User: A lone histidine, the target's only aromatic residue, sits at one end of a largely helical site. The target is a bacterial CsbD-like domain-containing protein, and the binder is a 90-residue minibinder.

Target sequence: MSLSDKIGNKAEELGGKAKEVTGETVGDERLADEGRADQAKAALKDGVEKVKDAVGGIVDDVAKHLKK

Starting binder: SDFSKKDLKIFLKQKNFVDKTSDKIIKYIEDPDATSEEVDAFVAEAEAEADGLSPENIPLSSGSSIAQYPYNQIINTFKFPLKLLKKLFN

Structure prediction before any mutation:
Amino acid sequence: MSLSDKIGNKAEELGGKAKEVTGETVGDERLADEGRADQAKAALKDGVEKVKDAVGGIVDDVAKHLKK
Amino acid sequence: SDFSKKDLKIFLKQKNFVDKTSDKIIKYIEDPDATSEEVDAFVAEAEAEADGLSPENIPLSSGSSIAQYPYNQIINTFKFPLKLLKKLFN
Repeated sequence: MSLSDKIGNKAEELGGKAKEVTGETVGDERLADEGRADQAKAALKDGVEKVKDAVGGIVDDVAKHLKK
Repeated sequence: SDFSKKDLKIFLKQKNFVDKTSDKIIKYIEDPDATSEEVDAFVAEAEAEADGLSPENIPLSSGSSIAQYPYNQIINTFKFPLKLLKKLFN
């Protein structure tokens, strides 16, 4: 997982939070829903990157522990 | 050891599934032309593949460091990103 991916995901999450809060504050549910979708997109990207890293680590550990 | 070869082969299948499915999820999130129909078909296929990878492969040796790895949890947790993707397109 690259540093630029981490920064991009965080910026997308923060922008989505700003939209959600603004929409809820002014009563604009379309804007609030857009913010929730942006946050879900960022969470989804982060989640799949974490799963990929975990599985890669497990495969490496399995190879080391089972070579006997 | 036959046990070692079996386990590694299973983990490699799971890694291949995770890698290709993750790449597809990201592709659909970023594709302005992706349709809900395309996403629904992909999610159904991915969930069926995940189910085939999960429960039959429980290691039998107790106390093995392999048996303590939560790989079934990782595959099942991956179903959450698939549900989110479906929700974003519906």

How do they fit together?

Expert: All structures and binding outcomes here are computed, not measured. The binder's helices 1 and 3 cover a hydrophobic strip including target Leu44, Val48, Val51, Val55, Ile58 and Val62, ending near that histidine, His65. Each design is compared with the reference, the best binder so far, initially the starting one.

User: What do p.Pro70Ile and p.Thr77Val do in helix 3?

Expert: Predicted binding is unchanged, so the reference stays. Neither old residue has a steady contact. In a shifted pose, Ile70 meets target Ile58 and Val77 meets target Ala18, without net benefit.

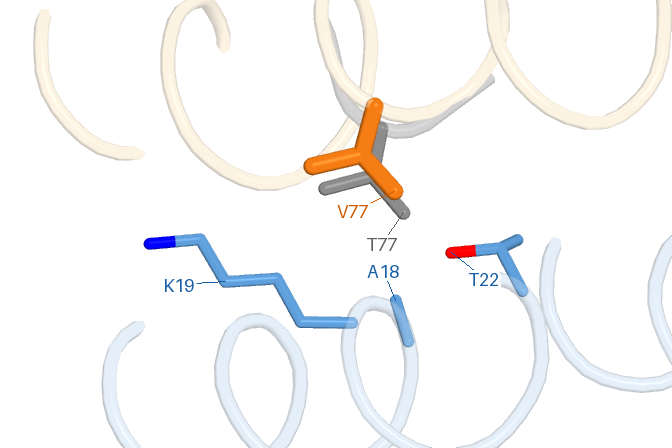
Change p.Thr77Val near target Ala18, Lys19 and Thr22, with the old binder overlaid on the new pose (old side chain gray, new orange, target blue). The close-ups each come from a single predicted structure, whose polar contacts are dashed; some don't hold up in repeat predictions, and the text doesn't count them.

User: And p.Ile26Leu with p.Glu30Tyr, in helix 1?

Expert: Predicted binding is greatly reduced, and the pose becomes uncertain. In the reference, Ile26 rests on target Val48 and Glu30 forms a salt bridge with target Lys45. Tyrosine cannot supply that charge, though either change could be responsible.

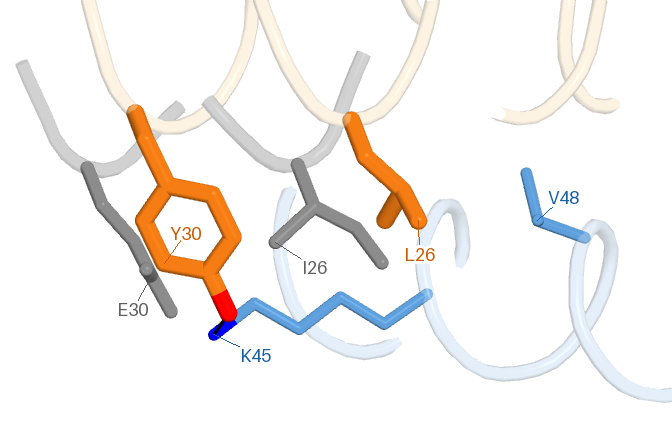
Changes p.Ile26Leu and p.Glu30Tyr with target Lys45 and Val48.

User: What about p.Tyr69Gln with p.Ile74Asn, in helix 3?

Expert: This design is predicted to bind far more weakly, with no reliable pose. Both original residues touch target Ile58, and Tyr69 hydrogen-bonds to target Asp61. Two polar amides probably cover that greasy surface poorly.

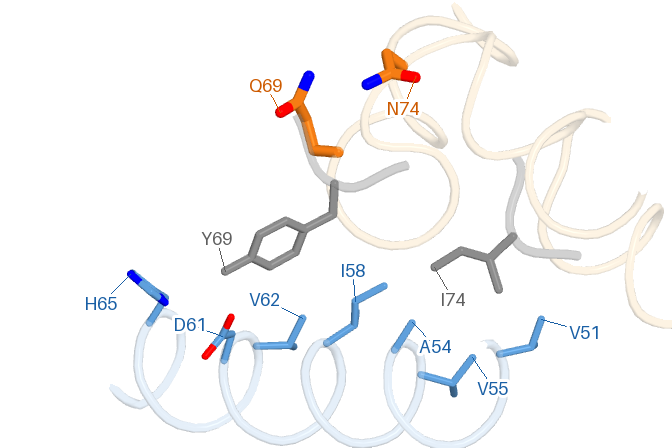
Changes p.Tyr69Gln and p.Ile74Asn, overlaid on the earlier pose, near target Ile58 and Asp61.

User: Does p.Ser65Asn matter?

Expert: It leaves predicted binding unchanged. Neither small polar side chain at this helix 3 position holds a steady contact with the target.

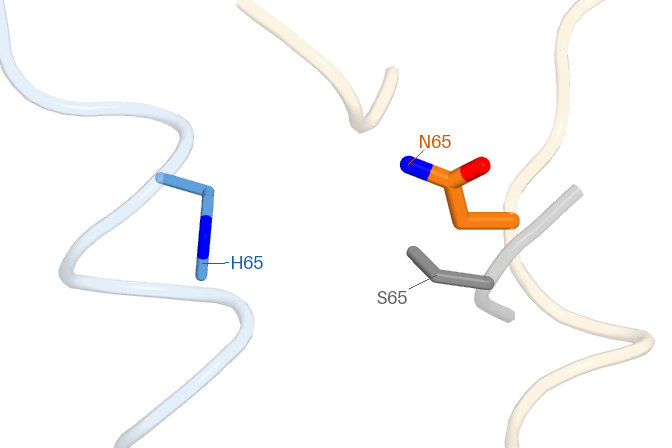
Change p.Ser65Asn near target His65.

User: How about p.Ile29Val with p.Leu84Glu?

Expert: Predicted binding stays about level. In helix 1, Val29 keeps isoleucine's contacts with target Lys41, Leu44 and Lys45. In helix 3, Glu84 only grazes target Leu44, where leucine packs, a loss this pose seems to tolerate.

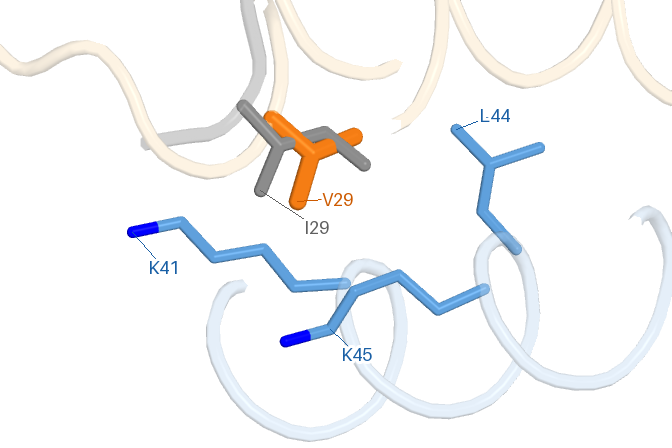
Change p.Ile29Val with target Lys41, Leu44 and Lys45.

User: What does p.Ser4Trp do in the binder's opening loop?

Expert: It is expected to hurt. Serine lies against target Leu66, whereas the tryptophan design has no dependable pose. Bulk may be the problem, but no contacts confirm it.

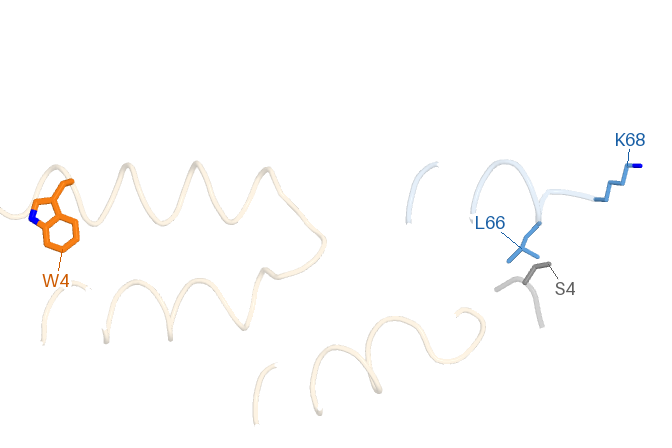
Change p.Ser4Trp, overlaid on the earlier pose, near target Leu66 and Lys68.

User: And p.Ser4Phe with p.Val18Trp?

Expert: Predicted binding is unchanged. Phe4 loses the contact with target Leu66. In helix 1, Trp18 keeps target Val51 and Lys52 but trades Val55 for Val48 as the pose shifts. The starting binder remains the reference.

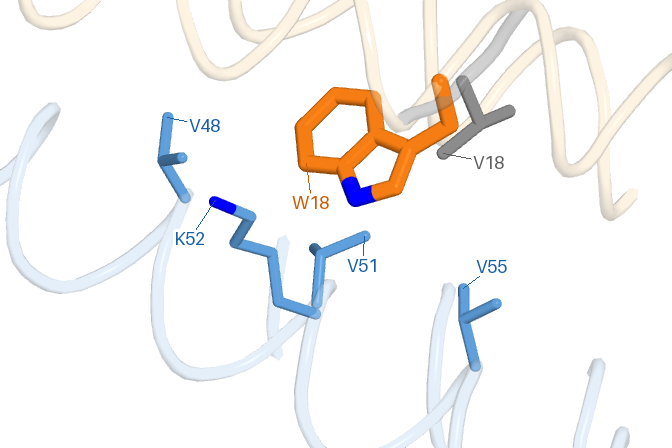
Change p.Val18Trp with target Val48, Val51, Lys52 and Val55, the old binder overlaid on the new pose.

User: What about p.Asp19Phe with p.Pro81Tyr?

Expert: Predicted binding is improved, making this the reference. In helix 1, Phe19 lies against target Lys52, which aspartate hardly reaches. In helix 3, Pro81 touches only target Val48, while Tyr81 adds Val21, Leu44, Gly47 and Val51. The pose shifts, and helix 3 gains target Ile7, Ala11 and Thr22. The ring plausibly fills space beside the target's glycine, though the two changes share the credit.

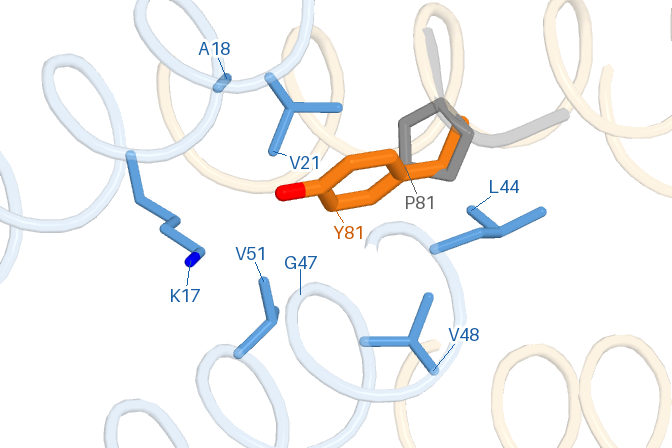
Change p.Pro81Tyr among target Val21, Leu44, Gly47, Val48 and Val51, the old binder overlaid on the new pose.

User: How does p.Tyr69Met fare?

Expert: Predicted binding holds steady. In this pose Tyr69 merely brushes target Gly8 and Glu12, and methionine similarly skims Gly8 and Ala11, so little packing is at stake.

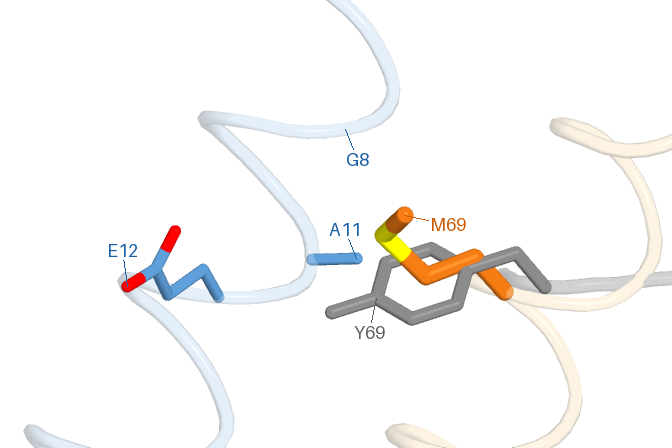
Change p.Tyr69Met near target Gly8, Ala11 and Glu12.

User: And p.Ile74Val?

Expert: Predicted binding is unchanged, and Ile74 stays. The shorter valine loses target Val55 and scarcely reaches Leu14. A new contact between binder Pro70 and target Ala11 may compensate.

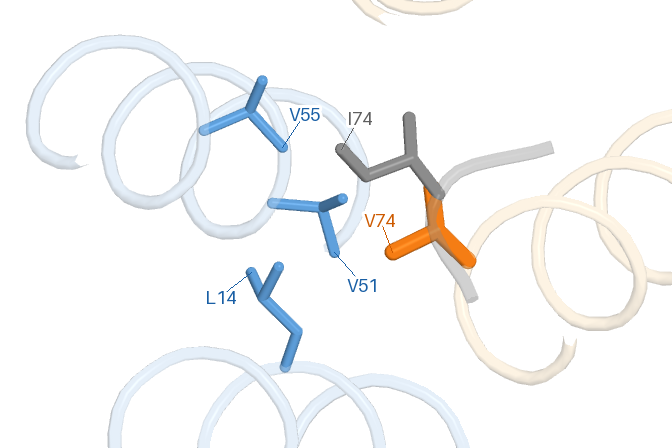
Change p.Ile74Val near target Leu14, Val51 and Val55.

User: What does p.Leu12Lys do in helix 1?

Expert: It is expected to help, and is carried forward. Lysine's carbon chain preserves leucine's contact with target Val59. Elsewhere, binder Leu8 gains Val59, while binder Thr77 gains target Leu14 and a hydrogen bond to the target's Gly15 backbone. The benefit may be indirect.

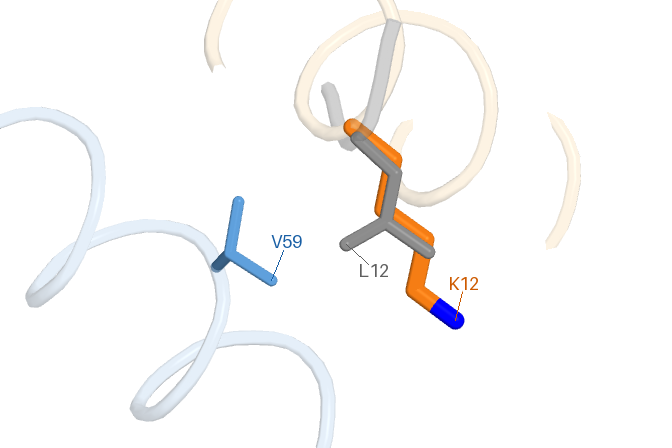
Change p.Leu12Lys beside target Val59.

User: What about p.Ile75Val with p.Phe78Met, in helix 3?

Expert: The design is predicted to bind more tightly and becomes the reference. Position 75 has no steady contact either way. Met78 keeps phenylalanine's contact with target Val51 but drops Val48, so the contacts do not explain the gain.

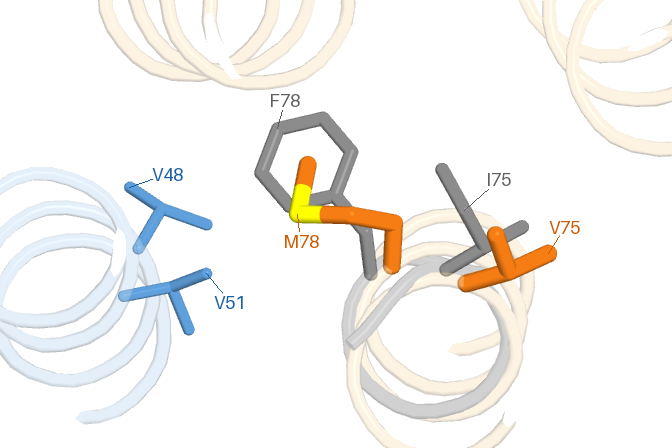
Changes p.Ile75Val and p.Phe78Met with target Val48 and Val51.

User: And p.Gln14Arg with p.Thr77Ile?

Expert: Together they are expected to hurt. In helix 1, Arg14 loses glutamine's faint touch on target Val55. Ile77 still meets target Leu14 and Ala18 but lacks the hydroxyl to bond with Gly15, one possible cause.

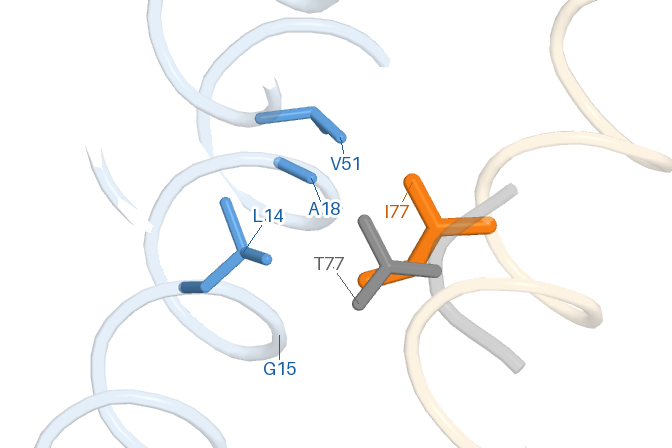
Change p.Thr77Ile with target Leu14, Gly15 and Ala18.

User: How does p.Tyr81Phe compare?

Expert: Predicted binding is reduced. The ring keeps target Leu44, Gly47, Val48 and Val51, exchanging Ala18 for Val21. Tyrosine's hydroxyl has no identified hydrogen bond, so it may matter through how the ring sits.

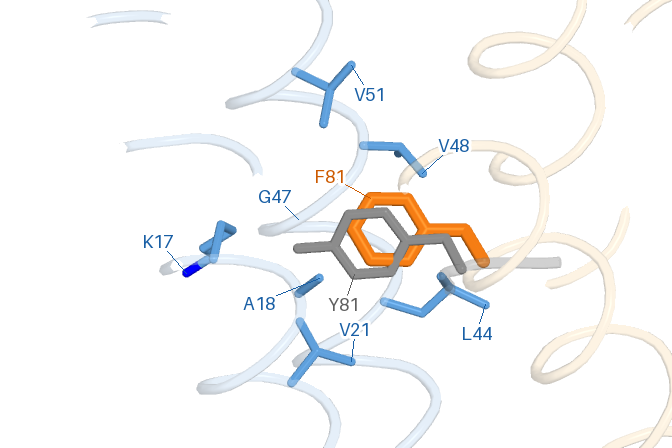
Change p.Tyr81Phe among target Ala18, Val21, Leu44, Gly47, Val48 and Val51.

User: What about p.Lys15Trp with p.Thr77Asn?

Expert: Predicted binding is sharply reduced. In helix 1, Lys15 stretches across target Val55, Gly56 and Val59, while tryptophan meets Val55 and Ile58. Asn77 bonds to the backbone of target Ala11 and Gly15 but loses Ala18. Binder Phe3 also leaves target Leu3, Ser4 and Ile7. The extra hydrogen bond apparently cannot offset the disturbed packing.

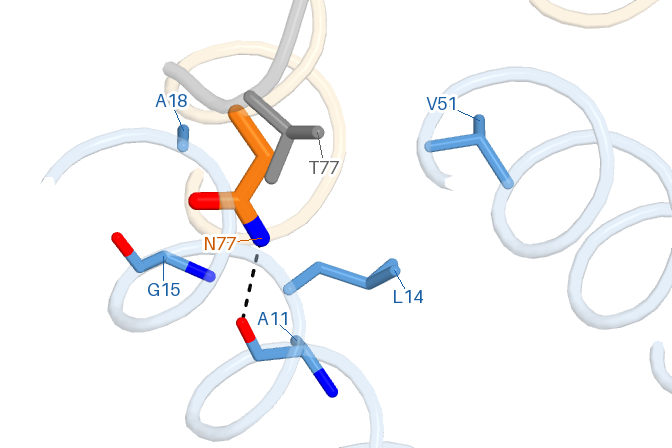
Change p.Thr77Asn with target Ala11, Leu14, Gly15 and Ala18.

User: And p.Phe80Trp with p.Tyr81Ile?

Expert: This pair is predicted to bind more weakly. Trp80 still covers target Ala18, Lys19 and Thr22, but the backbone hydrogen bond to Thr22 disappears. Ile81 loses target Ala18 and Val51, perhaps lacking the ring's reach.

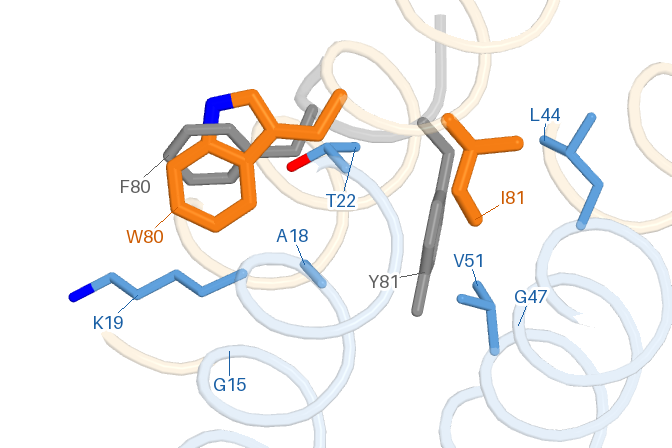
Changes p.Phe80Trp and p.Tyr81Ile near target Ala18, Thr22, Leu44 and Val51.

User: What does p.Glu30Arg do?

Expert: It is expected to hurt. The salt bridge to target Lys45 vanishes, and the like-charged arginine finds no steady partner. This suggests the acid matters, consistent with the earlier design carrying Tyr30.

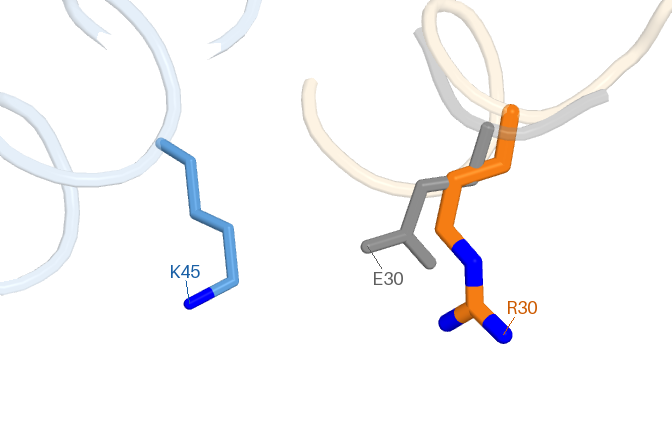
Change p.Glu30Arg near target Lys45.

User: And p.Pro70Ile alone?

Expert: Predicted binding is improved, giving a new reference. Isoleucine keeps proline's contact with target Ile7 and adds Gly8. Binder Ser1 and Asp2 gain hydrogen bonds to target His65 and Ser4, respectively. Its earlier neutral showing involves a different pose and an accompanying change, so context probably matters.

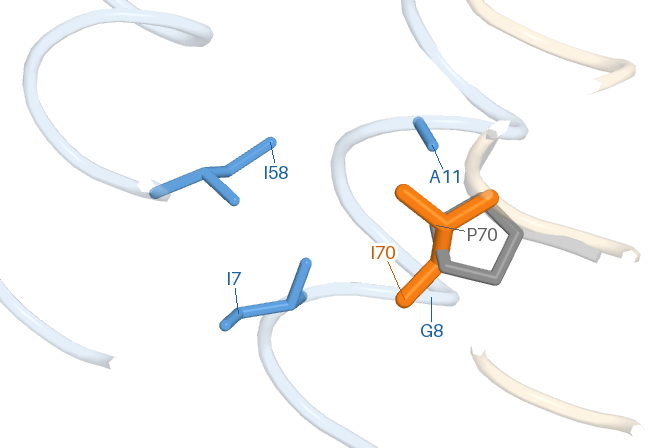
Change p.Pro70Ile with target Ile7, Gly8, Ala11 and Ile58.

User: What about p.Tyr69His with p.Ile70Met?

Expert: Predicted binding is greatly reduced. His69, like tyrosine, only skims the target. Met70 keeps target Ile7 and trades Gly8 for Ala11 and Ile58, while binder Ile74 loses target Ala11 and Thr77 loses target Leu14. Helix 3 may sit less well, through either change.

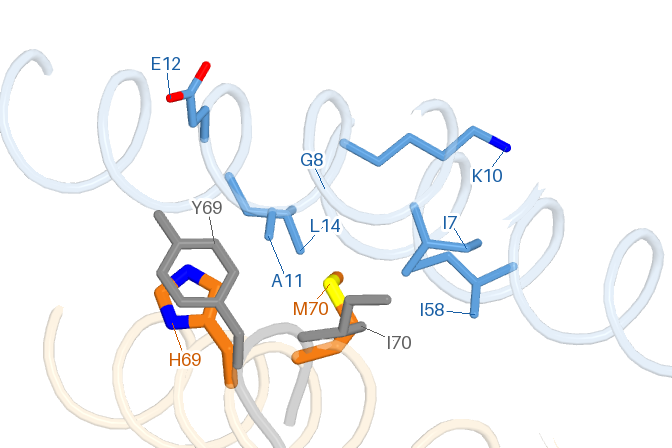
Changes p.Tyr69His and p.Ile70Met near target Ile7, Gly8, Ala11 and Ile58.

User: Which design comes out best?

Expert: The one combining p.Leu12Lys, p.Asp19Phe, p.Pro70Ile, p.Ile75Val, p.Phe78Met and p.Pro81Tyr. Its predicted binding is greatly improved over the start, with a confidently modelled interface.

Final binder: SDFSKKDLKIFKKQKNFVFKTSDKIIKYIEDPDATSEEVDAFVAEAEAEADGLSPENIPLSSGSSIAQYIYNQIVNTMKFYLKLLKKLFN

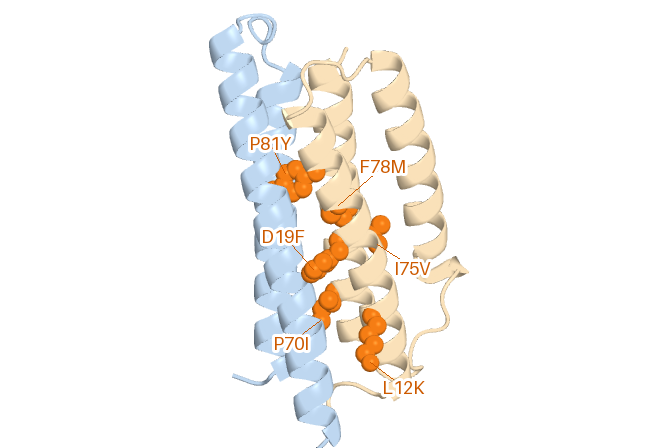
The whole final complex, with the target pale blue, the binder pale orange and changed side chains as orange spheres.

User: What does this target want from a binder?

Expert: The predictions favor hydrophobic coverage from both helices. Binder Leu8, Phe11, Val18, Ile25 and Ile26 line the strip from target Leu44 to Val62, helped by the carbon chains of Lys12 and Lys15. Helix 3 does best with isoleucine at 70 against target Ile7 and Gly8, methionine at 78 against target Val51, and tyrosine at 81 beside target Gly47. Binder Phe19, Val75 and Met78 are supported only as parts of paired changes.

Polar contacts accompany this packing: binder Glu30 and Asp23 pair with target Lys45 and Lys52, and binder Thr77 bonds to the target's Gly15 backbone. The predictions argue against losing the acid at binder position 30, phenylalanine or isoleucine at 81, and tryptophan at 4. Less certainly, they disfavor tryptophan at 15 and polar amides at both 69 and 74.